The target was a GIY-YIG domain-containing protein from Alcanivorax.

Target sequence: MQQWWVYMVECADRSLYTGISTEPARRFHEHNTSPKGARYTRARRPVRPVLLLPGGDRASASQLEARIKRLSRRDKQRLLAALQAEKRQQPLSVWIDTLREP

Starting minibinder: MSEEELYEVLRREGRKAMEELRPGEPFERRVRFEGRRIPVLFFKEADGSLVLFIVDLSSQRLLVTQRIRKEEAERSLERALRVLERALEEE

Backbone model:
Amino acid sequence: MQQWWVYMVECADRSLYTGISTEPARRFHEHNTSPKGARYTRARRPVRPVLLLPGGDRASASQLEARIKRLSRRDKQRLLAALQAEKRQQPLSVWIDTLREP
Amino acid sequence: MSEEELYEVLRREGRKAMEELRPGEPFERRVRFEGRRIPVLFFKEADGSLVLFIVDLSSQRLLVTQRIRKEEAERSLERALRVLERALEEE
Repeated sequence: MQQWWVYMVECADRSLYTGISTEPARRFHEHNTSPKGARYTRARRPVRPVLLLPGGDRASASQLEARIKRLSRRDKQRLLAALQAEKRQQPLSVWIDTLREP
Repeated sequence: MSEEELYEVLRREGRKAMEELRPGEPFERRVRFEGRRIPVLFFKEADGSLVLFIVDLSSQRLLVTQRIRKEEAERSLERALRVLERALEEE
């Protein structure tokens, strides 16, 4: 079926915005250049993508999005740091998988 | 496709995306490697840097996320390939 993605962008003020999309590359561009961007990100341009996770179907992606949105800023930054290639730890996949659990 | 073929495709596509991709244009190359579906997504940032995401859709895992600056494109791309290699070994 259609692949949904969960993404995060870092805004100009260093805040983090989380969303879902079937076409994340187009969505990143919209956040930076289009009236179709979210009100939050339009006010804080430019934004840069910092996270892209496969979400499966829409319901699964929405659940993962909600879990990521509930993370504190510190925990979001820890998630992003754990995804860095040079800093990856053994339990990275486990932590991401716990975010997927209902 | 062989592992070496996967890395060569990624190297070639990364160089091409750095030179030719415009901000906002969708770019995804689908790769199958050892039975896994591995989309590779590039996004060009406003400053000309390239953001790379490599995902394994079969396992629903993010394998690589890497920012590649134009001035360090070749070195950064090689770093991303080493990250990919380690991520594939973690399976």

All structures and effects described here were predicted by computation, and none was checked by experiment.

The first trial changed binder valine 51 to threonine, on strand 3, where the valine only grazed target Pro49. Predicted binding improved greatly, and this design became the reference, the basis for further mutations. Thr51 settled against Pro49, binder Leu41 traded target Leu52 for Ala25 and Phe28, and binder Ala46 reached target Pro46. The new hydroxyl made no evident hydrogen bond to the target, so the gain may have come from better seating of the sheet.

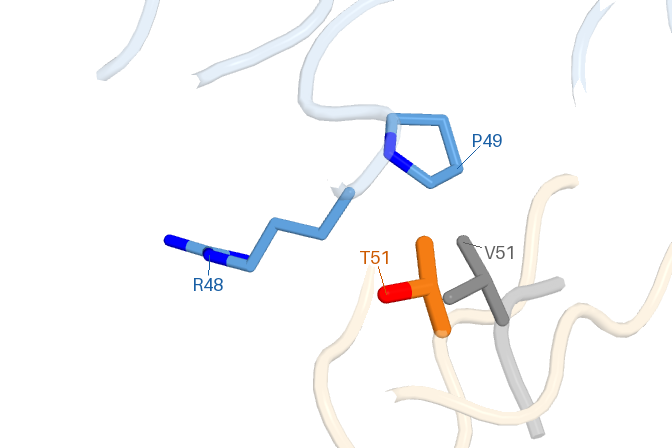
Valine 51 to threonine beside target Arg48 and Pro49, with the old side chain gray, the new one orange and target residues blue. Each close-up shows one of several predicted models, with close polar atoms joined by dashes; the text goes by what most predictions agree on, which may be fewer bonds.

Trial 2 paired glutamate 45 to valine with leucine 57 to phenylalanine. Glu45, on strand 2, had formed a salt bridge with target Arg48, while the loop residue Leu57 lay against target Gln3 and Trp5. The variant scored far below the reference and could not be placed reliably on the target. Either the lost charge pair or crowding by the ring could have been responsible.

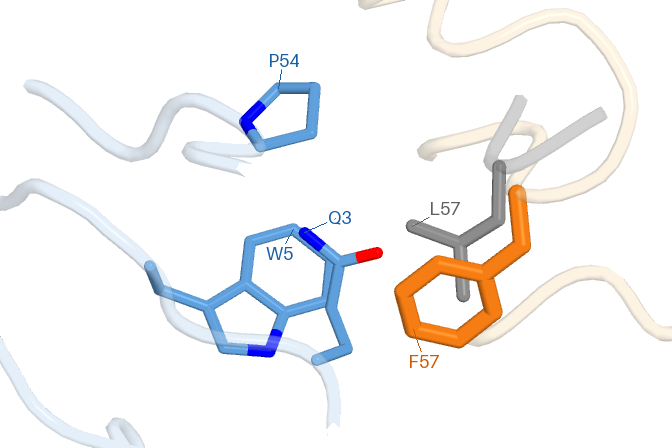
Leucine 57 to phenylalanine, with target Gln3, Trp5 and Pro54.

Trial 3 changed glutamine 60 to lysine on strand 4, where the glutamine hydrogen-bonded to target Gln3 and rested on Pro54. Predicted affinity was lower. Lys60 merely brushed Pro54 and made no bond to Gln3, which probably explained the loss.

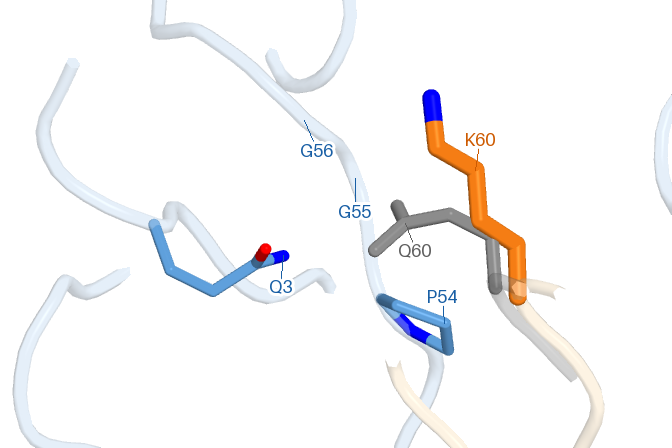
Glutamine 60 to lysine, with target Gln3, Pro54, Gly55 and Gly56.

Trial 4 combined proline 26 to alanine, on strand 1, with valine 55 to alanine, on strand 3. The proline had touched target Ala25 and His29, and the valine target Trp5 and Pro54. The pair was predicted to boost binding and was carried into the reference. The alanines kept all those partners except His29. Binder Leu41 added target Pro24 and Leu52, and the backbone of binder Gln60 bonded to target Arg100, although a backbone bond to His29 and the Pro46 contact disappeared. Smaller side chains may have let the sheet settle closer, but neither mutation was tested alone.

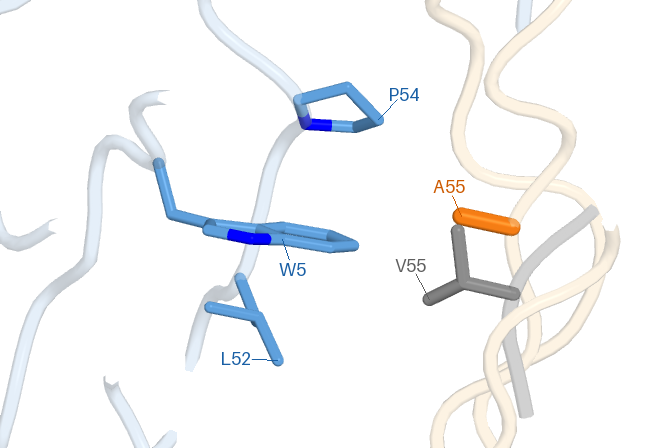
Valine 55 to alanine, with target Trp5, Leu52 and Pro54.

Trial 5 shortened glutamate 25 to aspartate, at a strand 1 position with no lasting target contact. Predicted binding was essentially unchanged, so the reference stayed. Asp25 gained a hydrogen bond to target His29, perhaps worth little in competition with water.

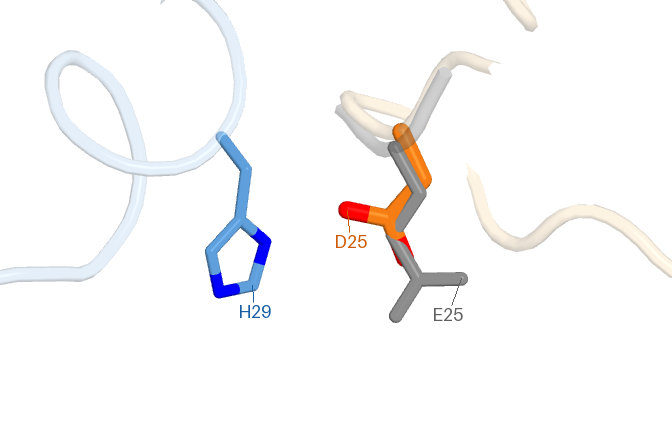
Glutamate 25 to aspartate, with target His29.

In trial 6 the mutation was arginine 79 to lysine, on helix 2, where the arginine paired with target Glu86. The variant scored about level with the reference and was set aside. Lysine preserved the salt bridge, suggesting that either positive side chain would serve.

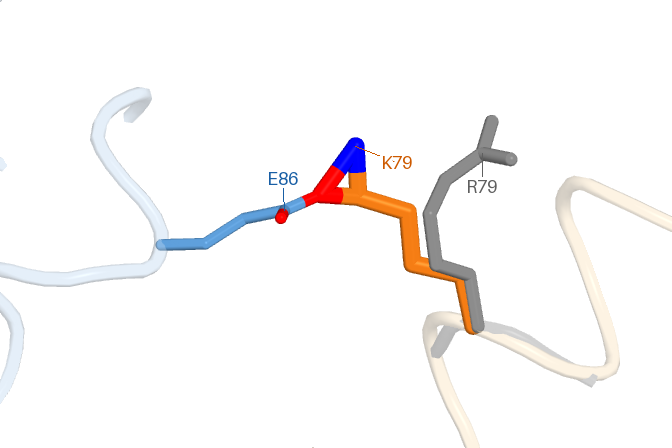
Arginine 79 to lysine, with target Glu86.

Trial 7 changed glutamate 45 to tyrosine and threonine 65 to phenylalanine, replacing the partner of target Arg48 and a strand 4 residue that rested on target Leu83. Predicted binding was sharply reduced. Tyr45 lay against Arg48 and bonded to the backbone of target Pro49, and Phe65 touched target Val50 and Leu83. However, the salt bridge was gone, and binder Leu41 lost target Pro24, Phe28 and Leu52. The rings may have made local contacts at the expense of the wider fit.

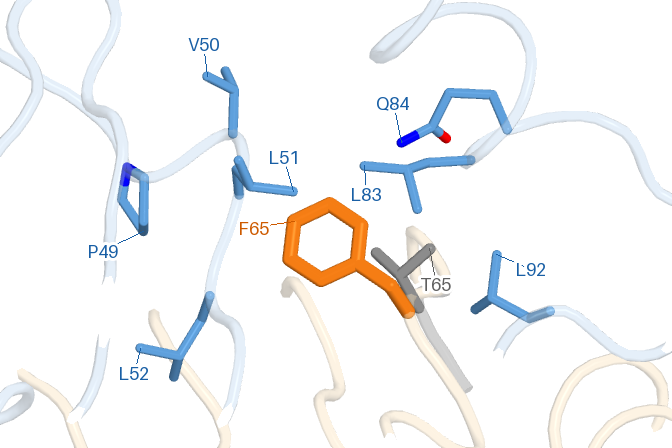
Threonine 65 to phenylalanine, with target residues including Val50, Leu83 and Gln84.

Trial 8 made two mutations, phenylalanine 27 to alanine and leucine 41 to valine. Phe27, on strand 1, hardly reached target Ala25, whereas Leu41, on strand 2, met target Pro24, Ala25, Phe28 and Leu52. Predicted affinity stayed about the same, and neither was kept. Val41 retained only Leu52, so the leucine's broader reach was apparently dispensable.

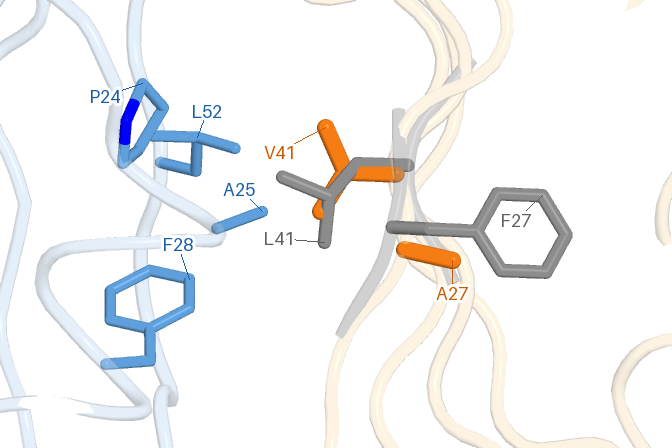
Leucine 41 to valine and phenylalanine 27 to alanine, with target Pro24, Ala25, Phe28 and Leu52.

Trial 9 changed glycine 24 to isoleucine on strand 1, where the glycine had only a glancing contact with target Asn32. This was expected to hurt binding badly. No dependable bound arrangement emerged, so contacts could not explain it. Possibly a side chain branched so near the backbone suited the local conformation poorly.

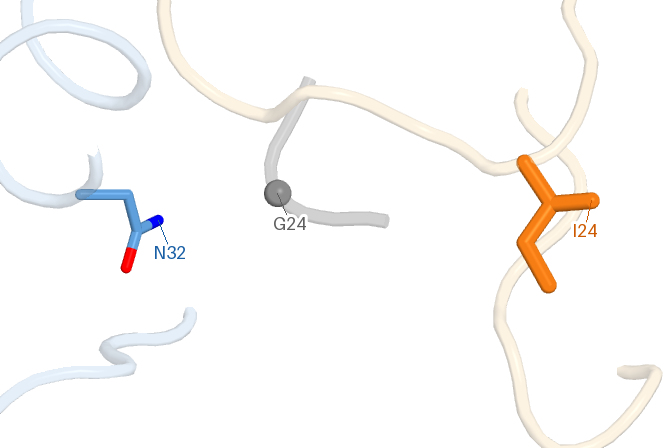
Glycine 24 to isoleucine, laid onto the reference pose, with target Asn32.

Trial 10 brought together leucine 41 to phenylalanine, glutamate 45 to aspartate, arginine 61 to aspartate and leucine 62 to lysine. Leu41 had occupied the patch around target Phe28, and Glu45 had paired with target Arg48. On strand 4, Arg61 had bonded to target Ser93, and Leu62 had lain against target Leu53 and Leu92. Predicted affinity was much lower. The binder shifted, and although Phe41 reached target Trp5, Asp45 lacked the salt bridge, Asp61 lost the hydrogen bond and Lys62 found no stable partner. Placing a charge against two leucines was one plausible cause among several.

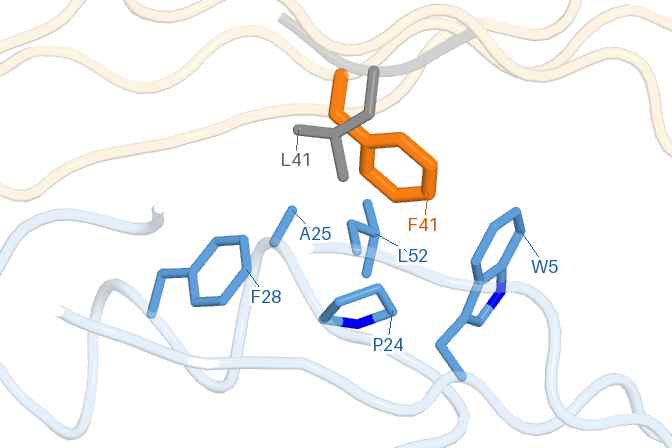
Leucine 41 to phenylalanine, with target Trp5, Pro24, Ala25, Phe28 and Leu52.

Trial 11 changed glutamate 28 to tyrosine and glutamate 45 to phenylalanine. Glu28, on strand 1, had skimmed target Trp5, Pro24 and Ala25, while Glu45 held target Arg48. The design scored far below the reference, with no trustworthy placement on the target. Suspicion again fell on the missing salt bridge, though the tyrosine could also have contributed.

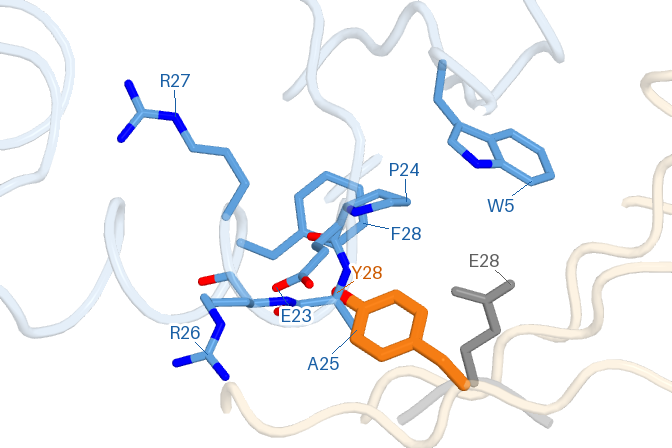
Glutamate 28 to tyrosine, laid onto the reference pose, with target residues including Trp5, Pro24 and Ala25.

Trial 12 changed the same lightly engaged glutamate 28 to aspartate. Predicted binding hardly moved, and the reference was retained. Asp28 grazed only target Ala25, consistent with an acid that contributed little at either length.

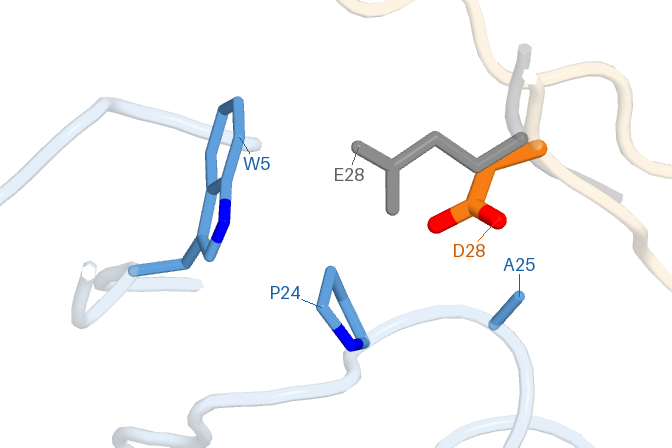
Glutamate 28 to aspartate, with target Trp5, Pro24 and Ala25.

Trial 13 joined leucine 62 to valine with valine 83 to glutamate. Leu62 had contacted target Leu53 and Leu92, and Val83, on helix 2, just reached target Arg88. The variant scored much like the reference and was not adopted. Val62 kept both leucine contacts and Glu83 only brushed Leu92, so a smaller hydrophobic residue seemed sufficient at position 62.

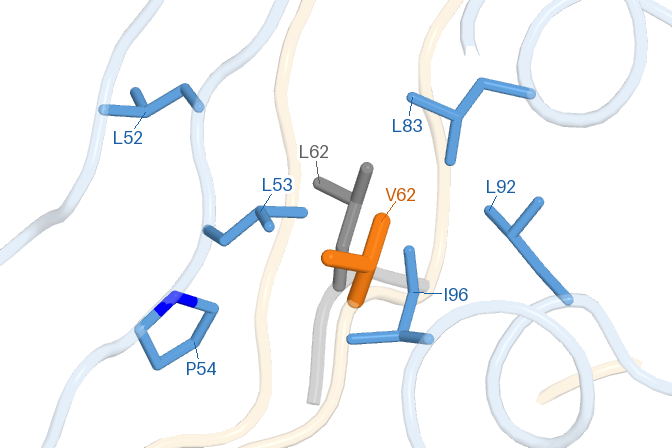
Leucine 62 to valine, with target residues including Leu53, Leu83 and Leu92.

Trial 14 repeated glutamine 60 to lysine in the current reference, where the glutamine touched target Pro54 and hydrogen-bonded to target Gln3, the Gly56 backbone and, through its own backbone, Arg100. The mutation was again predicted to diminish binding. Lys60 kept none of these bonds, and neighboring binder Arg61 lost its packing against target Ser93. Lysine apparently could not reproduce the amide's hydrogen-bonding geometry.

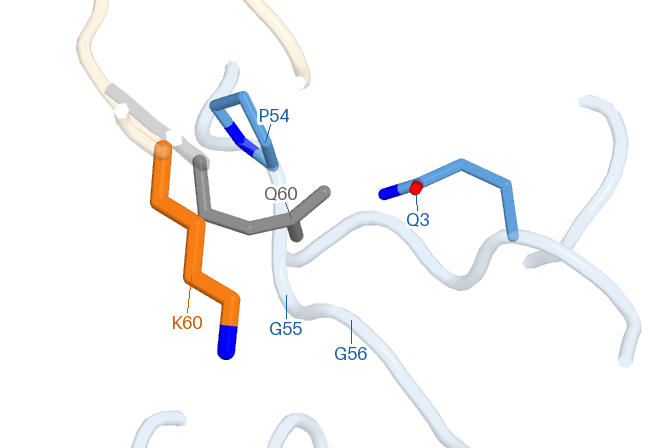
Glutamine 60 to lysine, with target Gln3, Pro54, Gly55 and Gly56.

Trial 15 changed arginine 61 to lysine, where the arginine leaned on target Ser93 and hydrogen-bonded to it. Predicted affinity was about the same, and arginine stayed. Lys61 kept the packing without the bond, implying that the bond mattered little.

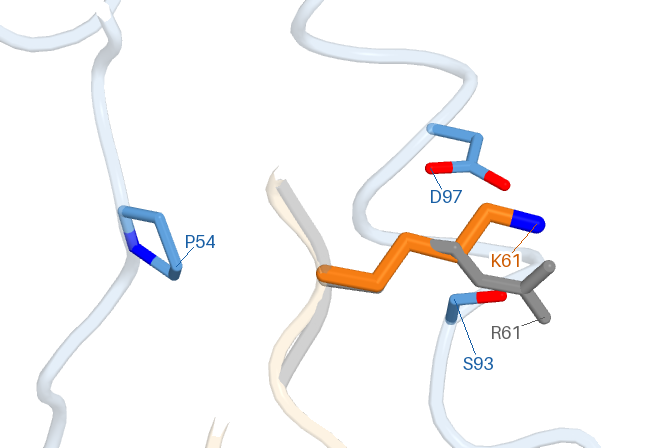
Arginine 61 to lysine, with target Pro54, Ser93 and Asp97.

Trial 16 changed leucine 57 to asparagine, in the loop covering target Gln3, Trp5 and Pro54. Predicted binding was greatly reduced. Asn57 held only Gln3, and binder Gln60 lost contacts with target Gln3, Pro54 and Arg100. Since asparagine is similar in shape but polar, the tryptophan and proline rings probably needed a hydrophobic partner here.

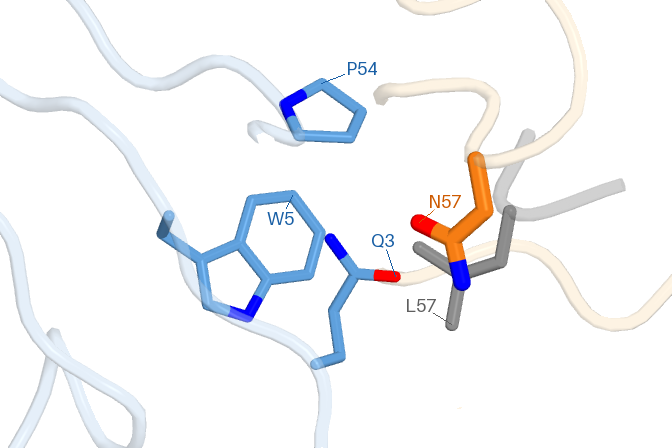
Leucine 57 to asparagine, with target Gln3, Trp5 and Pro54.

Trial 17 combined glycine 24 to histidine, proline 39 to tyrosine, glutamine 60 to arginine and threonine 65 to serine. Gly24 had grazed target Asn32, Pro39 on strand 2 had rested on target Trp5, Gln60 had made its hydrogen bonds around target Pro54, and Thr65 had touched target Leu83. Predicted binding improved, and all four entered the reference. His24 lay against target Asn32 and Thr33, Tyr39 kept Trp5, and Ser65 made only light contacts. Arg60 retained Pro54 and the backbone bond to target Arg100, despite their like charges, and bonded to the backbone of target Gly55. Elsewhere, binder Ala46, Thr51 and Leu62 gained packing while Leu41 lost some. No single mutation could be credited, but position 24 evidently did not require glycine, and charge alone seemed not to explain lysine's results at position 60.

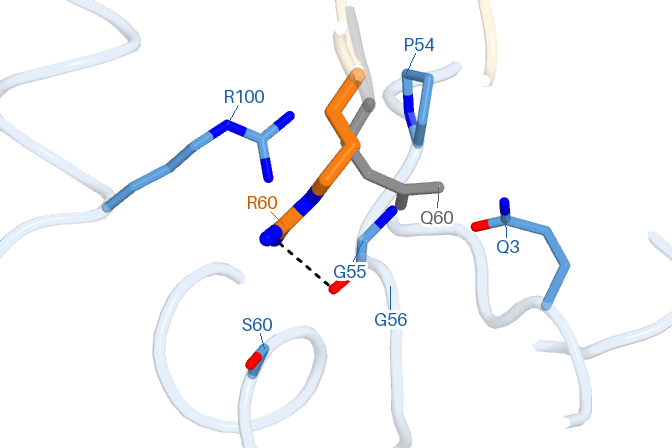
Glutamine 60 to arginine, with target residues including Pro54, Gly55 and Arg100.

That design was the best overall and scored far above the start, carrying His24, Ala26, Tyr39, Thr51, Ala55, Arg60 and Ser65.

Final sequence: MSEEELYEVLRREGRKAMEELRPHEAFERRVRFEGRRIYVLFFKEADGSLTLFIADLSSRRLLVSQRIRKEEAERSLERALRVLERALEEE

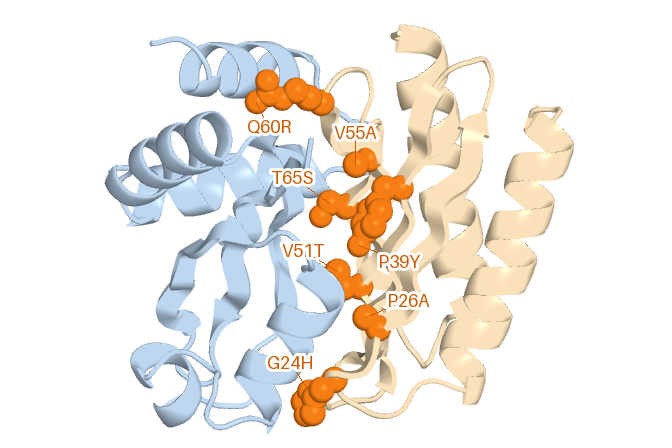
The final complex, with the target pale blue, the binder pale orange and side chains that differ from the start as orange spheres.

Taken together, the predictions favored a binder sheet with a largely nonpolar face over target Trp5, Phe28 and the stretch from Pro49 to Pro54. Binder Phe43 and Phe53 lay on this surface, though neither was varied. The clearest preferences were for threonine over valine at binder position 51 and for leucine at 57. Small residues at 26 and 55, an aliphatic residue at 62 and a glutamate at 45 to meet target Arg48 were also favored, on evidence from combined mutations. Position 60 suited glutamine or, alongside other changes, arginine, both able to hydrogen-bond to the target backbone, while either arginine or lysine served at 61 and 79. The predictions argued against isoleucine at 24, asparagine at 57 and lysine at 60, and less directly against replacing Glu45, putting a charge at 62 or adding aromatic bulk at 41, 57 or 65.